Side-chain substitutions in a minibinder against a Hyphomicrobiales thioesterase

A phenylalanine on a beta strand was the landmark of this site, with an isoleucine two positions along and a proline-rich loop nearby. It belonged to the target, a thioesterase family protein from Hyphomicrobiales, and the binder was a 70-residue miniprotein.

Target sequence: MLTIDPRLHQSRTKVRPEWIDRNNHVNASYYLAIVKEPAIELHERWDYGQDFVDRTGESNFVINAEVVYLREMLLGDEVTVVSRLVDLDDKRIRILFEIVNTTRRYLAALVQYHVIHVRLGPPPKAVSIPPDLRQRLQTQLDLSRSIPLPVEVNRFKSFQRAQAVPESSMVG

Starting binder sequence: MSKLTDEEFERIAAFLEDVAAEYGPDSVRELFEAEDGSPYVPISPPFTLENLNAHVEAFGEDSQFRRLLR

A model of the two together, with the target as the first chain:
């Protein structure tokens, strides 16, 4: 039924008490907190983590984040965050996070980061992704594109635009 | 501590405005906006000291605005 492709990065955790609202469900604002460590892990796998920053003075900055809430999670549920690169251009990347409840076996939420490459400073500036990093990211994007996306990504504008003409004539 | 100085704000705001100028104002809109309207501190043009400090206060040392100036 719900299958996680082992080639995608996975981060495991559990629903914690501080995430719980008075109805014993995960407060929606904590879904952004849930993907923080997975995002760090993913950038490190790309050699785009702290070592890269220390070496280059260049980093990444989240300019927009979007969440799709599908199904609530409960205290103690085991969670796997599956993460992948889904888009890349001269200065920007998009990252998709699937928040999977592995105790009850369902997709609980999607998170999408829009990230821009920056030279730190005063002053900071958006700059082109350097060639070696660009090649590593392109390899990751090619892998990601070979693996099916959950249909629920169509609730993001960015994915609707990519599929809009044929998909917009169908169930939305 | 947590609040941005006027100089830090001006540097961050200039960066965000440059990104918005290059990629359109919607590219740096209400960051971290939740689809269901859950509480979130919106950041969008025009960028104000109050709005950026709300983010810095919400995220503390983890605020990427702090890291951007490093």
């Amino acid at each position: 039924m719900l299958t996680i492709d082992p080639r995608l990065h996975q981060s495991r955790t559990k629903v914690r008490p501080e995430w719980i609202d008075r109805n014993n469900h995960v407060n929606a604002s904590y879904y952004l907190a849930i993907v923080k460590e997975p995002a760090i892990e993913l950038h490190e796998r790309w050699d785009y983590g702290q070592d890269f920053v220390d070496r280059t003075g260049e980093s990444n900055f989240v300019i927009n984040a979007e969440v799709v809430y599908l199904r609530e999670m409960l205290l103690g549920d085991e969670v796997t965050v599956v993460s992948r690169l889904v888009d890349l251009d001269d200065k920007r990347i998009r990252i998709l996070f699937e928040i999977v409840n592995t105790t009850r076996r369902y997709l609980a939420a999607l998170v999408q980061y829009h990230v821009i490459h920056v030279r730190l400073g005063p002053p900071p500036k958006a700059v082109s992704i350097p060639p070696d990093l660009r090649q590593r990211l392109q390899t990751q994007l090619d892998l990601s594109r070979s693996i099916p996306l959950p249909v629920e990504v169509n609730r993001f504008k960015s994915f609707q635009r990519a599929q809009a003409v044929p998909e917009s004539s169908m169930v939305g | 501590m947590s609040k941005l100085t006027d100089e830090e704000f001006e540097r961050i705001a200039a960066f965000l405005e440059d990104v918005a100028a290059e990629y359109g104002p919607d590219s740096v809109r209400e960051l971290f906006e939740a689809e269901d309207g859950s509480p979130y501190v919106p950041i969008s043009p025009p960028f104000t000291l109050e709005n950026l400090n709300a983010h810095v206060e919400a995220f503390g040392e983890d605020s990427q605005f702090r890291r951007l100036l490093r």

Structures and outcomes were all computed rather than measured, with each change in binding read from a structure prediction model's score for the interface.

In the starting model, that phenylalanine, target Phe61, was surrounded by binder Phe15 and Leu16 from helix 1 and Gln64, Phe65 and Leu68 from helix 3. A script chose the substitutions, and each variant was built on and compared with the best design so far, called the template.

1. The first variant changed binder Tyr23 to Phe, Leu31 to Gly and Leu69 to Lys. Tyr23, in helix 1, had rested against target Lys91, Arg92 and Ile116, the loop residue Leu31 against target Ile63 and Asn64, and Leu69, in helix 3, against target Pro124. The combination was predicted to diminish binding and was dropped. The binder could not be placed reliably, so there were no new contacts to interpret. Losing two leucines plausibly removed useful nonpolar surface, and glycine may have loosened the loop, but no single substitution could be blamed.

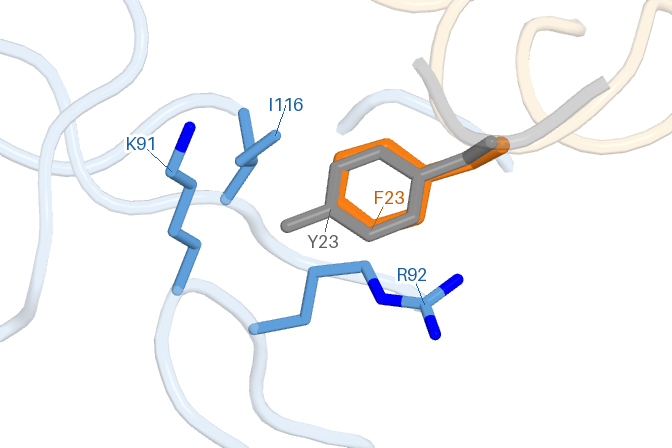
Binder Tyr23 to Phe, with the old side chain in gray, the new one in orange and target Lys91, Arg92 and Ile116 in blue. Only one of the repeated predictions is pictured each time, with dashes for its possible hydrogen bonds; the text counts only contacts that most of the models share.

2. Binder Tyr23 to Gln was paired with Arg70 to Leu. The tyrosine had lain across target Lys91, Arg92 and Ile116, whereas the terminal Arg70 had only grazed target Leu120 and Gly121. This variant was inferior by the score, and the starting design remained the template. Gln23 touched and hydrogen-bonded to target Arg92 but no longer reached the other two residues, while Leu70 stayed as peripheral as the arginine. A hydrogen bond from a flexible amide was probably poor compensation for the broad face of a ring.

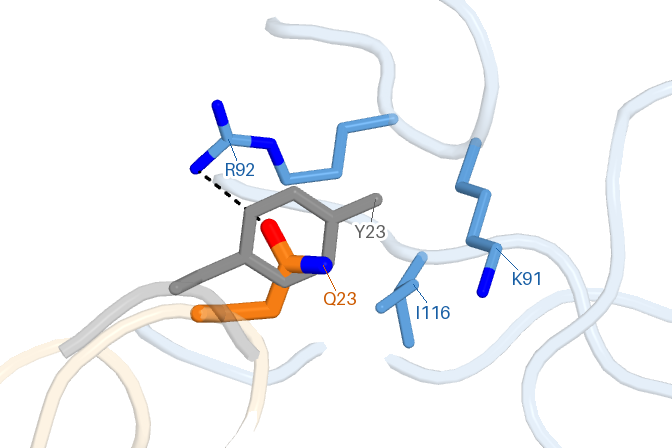
Binder Tyr23 to Gln, beside target Lys91, Arg92 and Ile116.

3. Binder Phe15 to Trp was tested alone. This helix 1 residue had nestled among target Phe61, Val118, Pro124, Lys125 and Ala126. The substitution was predicted to diminish binding sharply and was discarded. No dependable bound arrangement emerged. The likeliest explanation was size: phenylalanine already seemed to fill the space between the target's strands and its proline-rich loop, leaving little room for an indole.

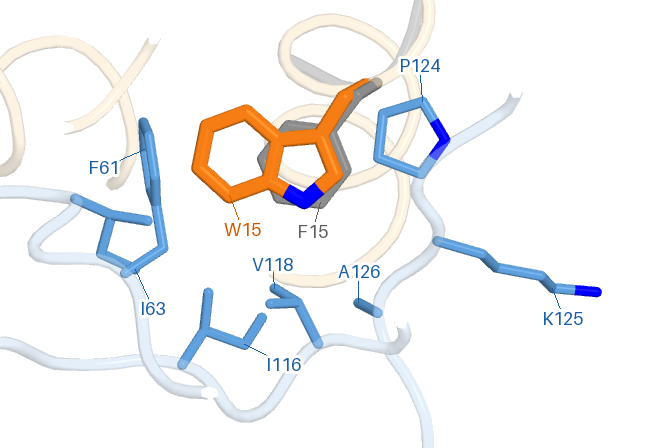
Binder Phe15 to Trp, with the variant overlaid on the template's pose, among target Phe61, Ile63, Ile116, Val118, Pro124, Lys125 and Ala126.

4. Next came binder Arg11 to His and Glu30 to Gly. Arg11, in helix 1, had leaned on target Pro122, and the loop residue Glu30 had just brushed target Asn64. The pair was superior by the score and became the template. His11 contacted both target Pro122 and Pro123, binder Leu69 also picked up Pro122, and Gly30 had no consistent partner. Flat rings often stack well on proline, which may have favored histidine, although removing the glutamate could also have contributed.

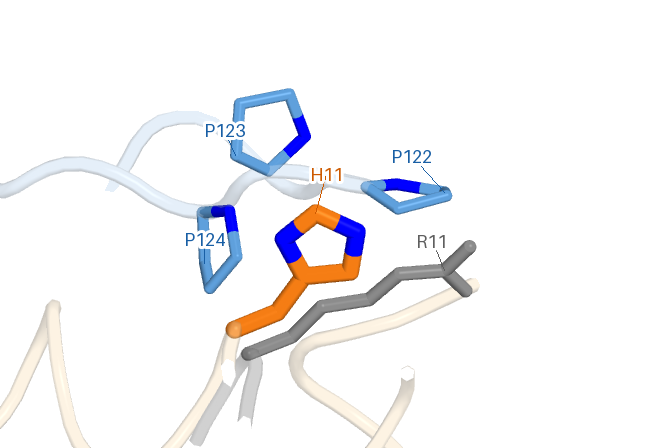
Binder Arg11 to His, next to target Pro122, Pro123 and Pro124.

5. This variant combined binder Ser27 to Thr, Glu35 to Gln and Leu69 to Phe. In the long loop after helix 1, Ser27 had skimmed target Ile63 and Asn64, and Glu35 had made a backbone hydrogen bond to target Tyr30. Leu69 had covered target Pro122 and Pro124. Predicted binding was about the same, so the template stayed. Thr27 settled on target Ile63, Gln35 lost its contact, and Phe69 added target Gly121. Binder His11 also reached target Pro124, while target Ile63 gained binder Leu31 and lost binder Val19. These gains and losses may have cancelled, or each may have mattered little.

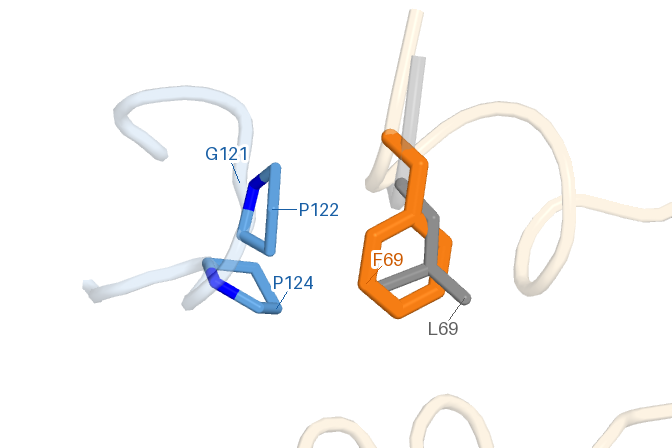
Binder Leu69 to Phe, alongside target Gly121, Pro122 and Pro124.

6. Binder Gly30 to Ile was a single substitution at a loop position that had made no lasting contact with the target. It was predicted to boost binding greatly and was carried forward. Ile30 packed against target Phe61 and Ile63, and other loop residues engaged too: binder Asp26 made a backbone hydrogen bond to target Asn64, binder Glu33 met target Tyr30, and binder Tyr40 hydrogen-bonded to the backbone of target Ser29. The branched side chain probably both covered a hydrophobic patch on the strand and steadied a loop that glycine had left flexible.

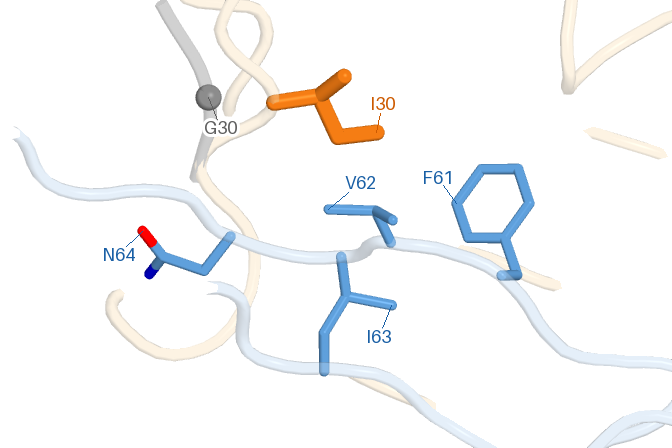
Binder Gly30 to Ile, shown with target Phe61, Val62, Ile63 and Asn64.

7. Binder Ile30 to Val took one carbon from the side chain that had bridged target Phe61 and Ile63. By the score the result was inferior, and isoleucine was retained. Val30 reached Phe61 but not Ile63, and the recently gained contacts of binder Asp26, Glu33 and Tyr40 disappeared, though binder Arg70 now touched target Leu120. Since valine is also beta-branched, the comparison suggested that branching alone was insufficient and that spanning both target residues helped seat the loop.

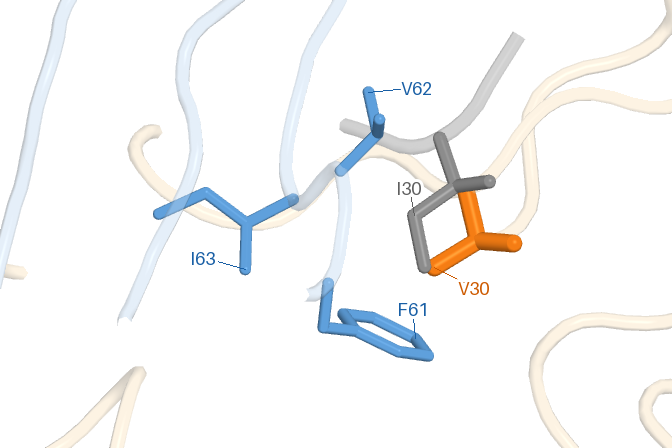
Binder Ile30 to Val, shown with target Phe61, Val62 and Ile63.

8. Binder Tyr23 to Phe returned, now with Ala34 to Val and Ser38 to Ala. In this template Tyr23 had lain on target Arg92 and Ile116, and the two loop residues had made only glancing contact with target Ser29. The score was essentially unchanged, and none of the substitutions was kept. Phe23 held both partners and added target Lys91, which binder Glu22 also packed against. Val34 had no stable contact, Ala38 remained marginal, and binder Glu33 lost target Tyr30. The ring at position 23 thus appeared more important than its hydroxyl, which pointed toward the leucine substitutions as the trouble in variant 1, albeit on a different template.

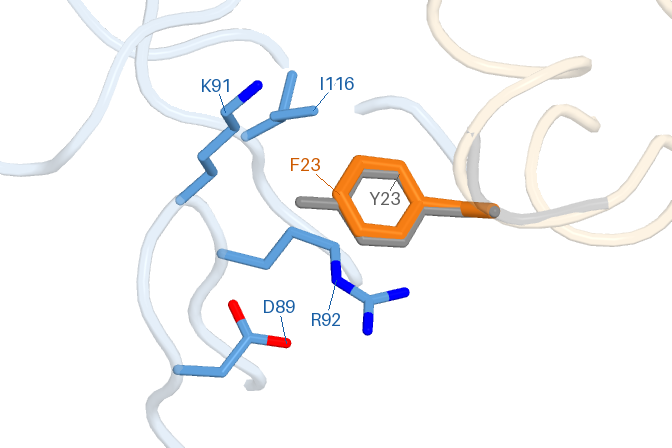
Binder Tyr23 to Phe, near target Asp89, Lys91, Arg92 and Ile116.

9. The substitutions here were binder Val19 to Ile, Ser27 to Asp and Tyr40 to Val. Val19, in helix 1, had contacted target Ile63 and Ile116, and Ser27 had formed a backbone hydrogen bond to target Asn64. Tyr40 had packed against target Ser29 and Leu32 and hydrogen-bonded to the backbone of target Ala28 and Ser29. Together the changes were predicted to diminish binding, so the template stood. Ile19 added target Ala126 and Asp27 formed a salt bridge with target Arg92, but Val40 lost touch with the target, and neither binder residue 26 nor 27 kept its bond to Asn64. Removing the tyrosine anchor, redirecting the loop toward Arg92, or both, probably cost more than the salt bridge supplied.

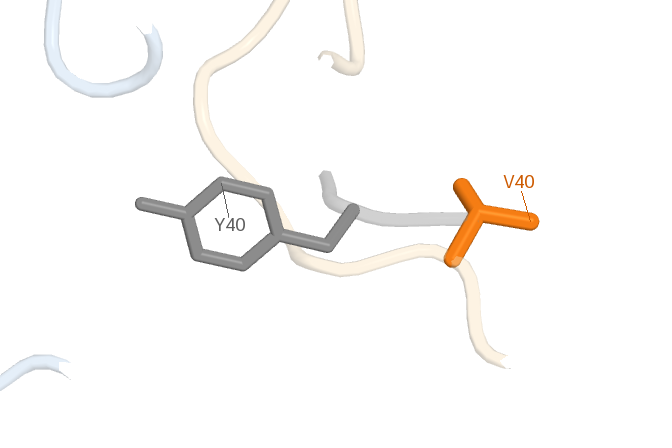
Binder Tyr40 to Val, with the old binder overlaid on the new pose and no target residue near enough to be drawn.

10. Binder Glu33 to Ile, Glu35 to Lys and Phe59 to Glu arrived together. Glu33 had sat against Ser29, Tyr30 and Ala33 on a target helix, Glu35 had lightly touched target Tyr30, and Phe59, in binder helix 2, had lacked a regular partner. This variant proved superior by the score and took over as the template. Ile33 kept the same neighbors, Lys35 made no persistent contact, and Glu59 formed a salt bridge with target Lys36, while binder Tyr40 lost its hydrogen bond to target Ser29. Isoleucine likely suited the largely nonpolar patch better than a carboxylate, which is costly to pull out of water. The new charge pair may also have helped, and the effects were not separated.

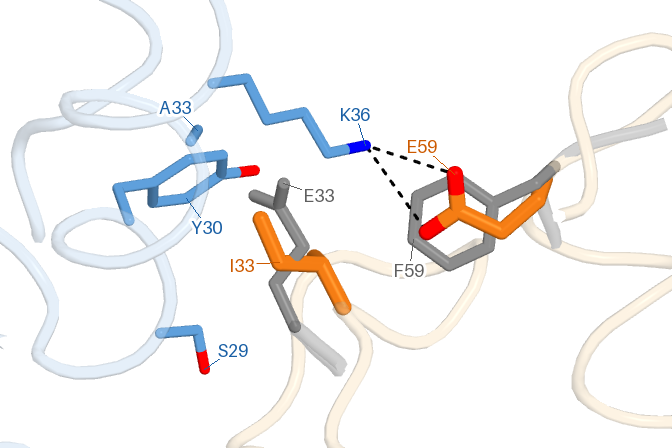
Binder Glu33 to Ile and Phe59 to Glu, with target Ser29, Tyr30, Ala33 and Lys36.

11. This variant changed binder Tyr23 to Asp, Gln64 to Met and Arg67 to Ala. Tyr23 had covered target Arg92 and Ile116. In helix 3, Gln64 had packed against target Phe61 and Val62 and hydrogen-bonded to the Val62 backbone, while Arg67 had scarcely reached target Gln50 and Leu120. Predicted binding diminished, and the set was rejected. Asp23 and binder Glu22 both formed salt bridges with target Arg92, but position 23 lost Ile116. Met64 kept only Phe61, Ala67 grazed Leu120, and binder Leu31 lost target Ala65. Charge pairing apparently failed to make up for the missing ring, the missing hydrogen bond to the strand, or both.

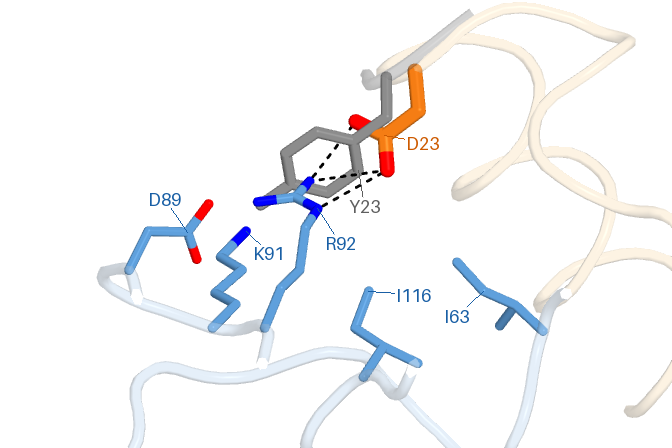
Binder Tyr23 to Asp, with target Ile63, Asp89, Lys91, Arg92 and Ile116.

12. Binder Glu22 to Arg was combined with Ile33 to Leu and Gln64 to Leu. Glu22, in helix 1, had formed a salt bridge with target Lys91, Ile33 had rested on target Ser29, Tyr30 and Ala33, and Gln64 had engaged target Phe61 and Val62. The variant was far inferior by the score and was set aside. Arg22 put a positive charge beside Lys91, Leu33 shifted to target Leu32 and Lys36, and Leu64 touched only Phe61. Binder Ser27 also lost its bond to target Asn64, Ile30 its contact with target Ile63, and Glu59 its salt bridge. Charge repulsion, altered branching and a lost amide were all plausible contributors to this widespread disruption.

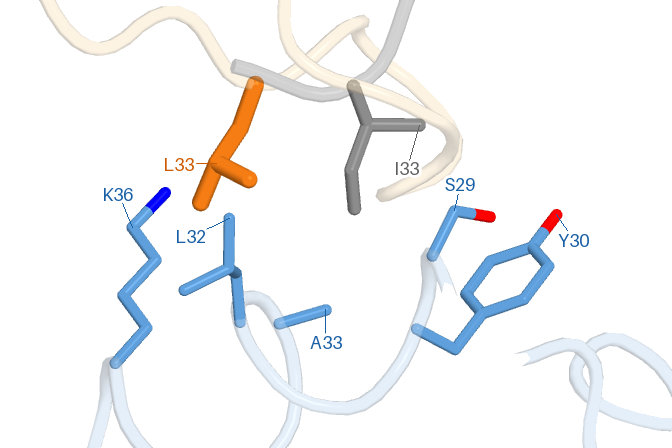
Binder Ile33 to Leu, beside target Ser29, Tyr30, Leu32, Ala33 and Lys36.

13. Binder Val19 to Ile was then paired with Leu31 to Pro. Val19 had touched target Ile63 and Ile116, and Leu31 had by now come to lie on target Leu32 and Ala65. Predicted binding hardly moved, leaving the template in place. Ile19 kept the same partners, and Pro31 contacted target Val62 and Ala65. Nearby, binder Arg29 met target Asn64, binder Gly37 made a backbone hydrogen bond to target Asn27, and binder Ile33 traded target Tyr30 for Leu32. The loop seemed to accommodate proline by rearranging, without net benefit.

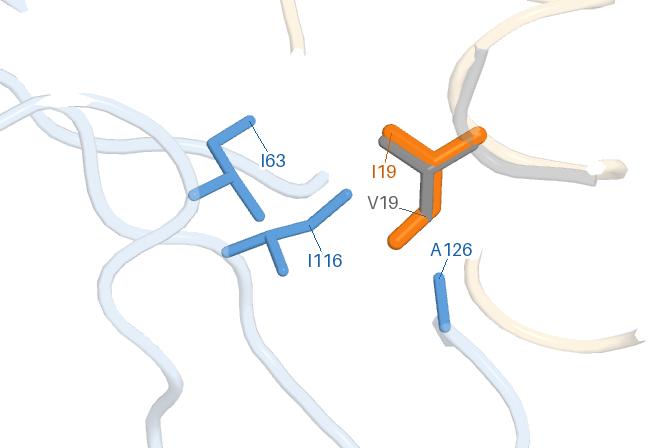
Binder Val19 to Ile, near target Ile63, Ile116 and Ala126.

14. Binder Val19 to Ile was also tested by itself, enlarging the side chain that had sat against target Ile63 and Ile116. It came out about level with the template and was not adopted. Isoleucine touched the same residues, so its extra carbon apparently found room but little to do. This also made it an unlikely cause of the decline in variant 9.

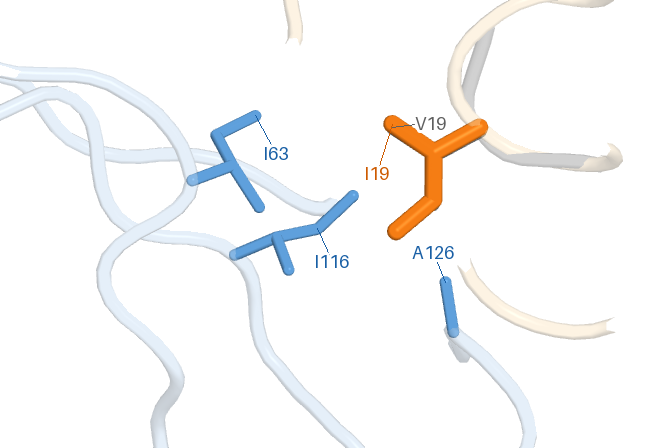
Binder Val19 to Ile as a lone substitution, with target Ile63, Ile116 and Ala126.

15. Binder Arg67 to Gln removed a charge from helix 3, where the arginine had been just within reach of target Gln50 and Leu120. It was predicted neither to boost nor to diminish binding appreciably, and the template was kept. Gln67 retained only a faint contact with Leu120, consistent with a rim position that contributed little.

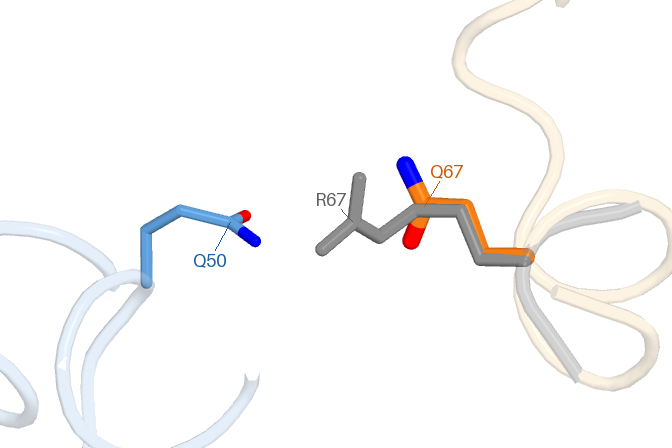
Binder Arg67 to Gln, shown with target Gln50.

The best design overall was variant 10, which was far superior to the start by the score. It carried Arg11 to His, Glu30 to Ile (by way of Gly), Glu33 to Ile, Glu35 to Lys and Phe59 to Glu, and its interface was predicted with confidence.

Final binder sequence: MSKLTDEEFEHIAAFLEDVAAEYGPDSVRILFIAKDGSPYVPISPPFTLENLNAHVEAEGEDSQFRRLLR

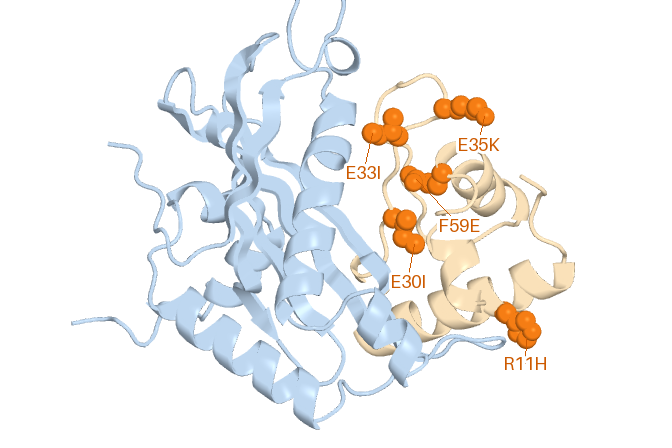
The whole final complex, with the target in pale blue, the binder in pale orange and side chains that differ from the start as orange spheres.

The predictions favored closely fitted hydrophobic cover over target Phe61, Ile63, Ile116 and Val118, supplied by binder Phe15, Leu16, Val19, Ile30, Phe65 and Leu68. The clearest preferences were for Phe over Trp at binder position 15 and for Ile over Gly or Val at 30, while 19 accepted Val or Ile.

Around that core, the evidence came from combined substitutions and was less certain. On the binder, the predictions favored an aromatic ring at 23, His11 and a nonpolar residue at 69 against the target's prolines, and Ile33 and Tyr40 against its helix. They also favored Gln64 bonded to the backbone of target Val62, and glutamates at 22 and 59 facing target Lys91 and Lys36. The changes to avoid were crowding binder position 15, shortening 30 and, more tentatively, giving up the rings at 23 or 40, making 64 nonpolar, or placing a positive charge beside target Lys91.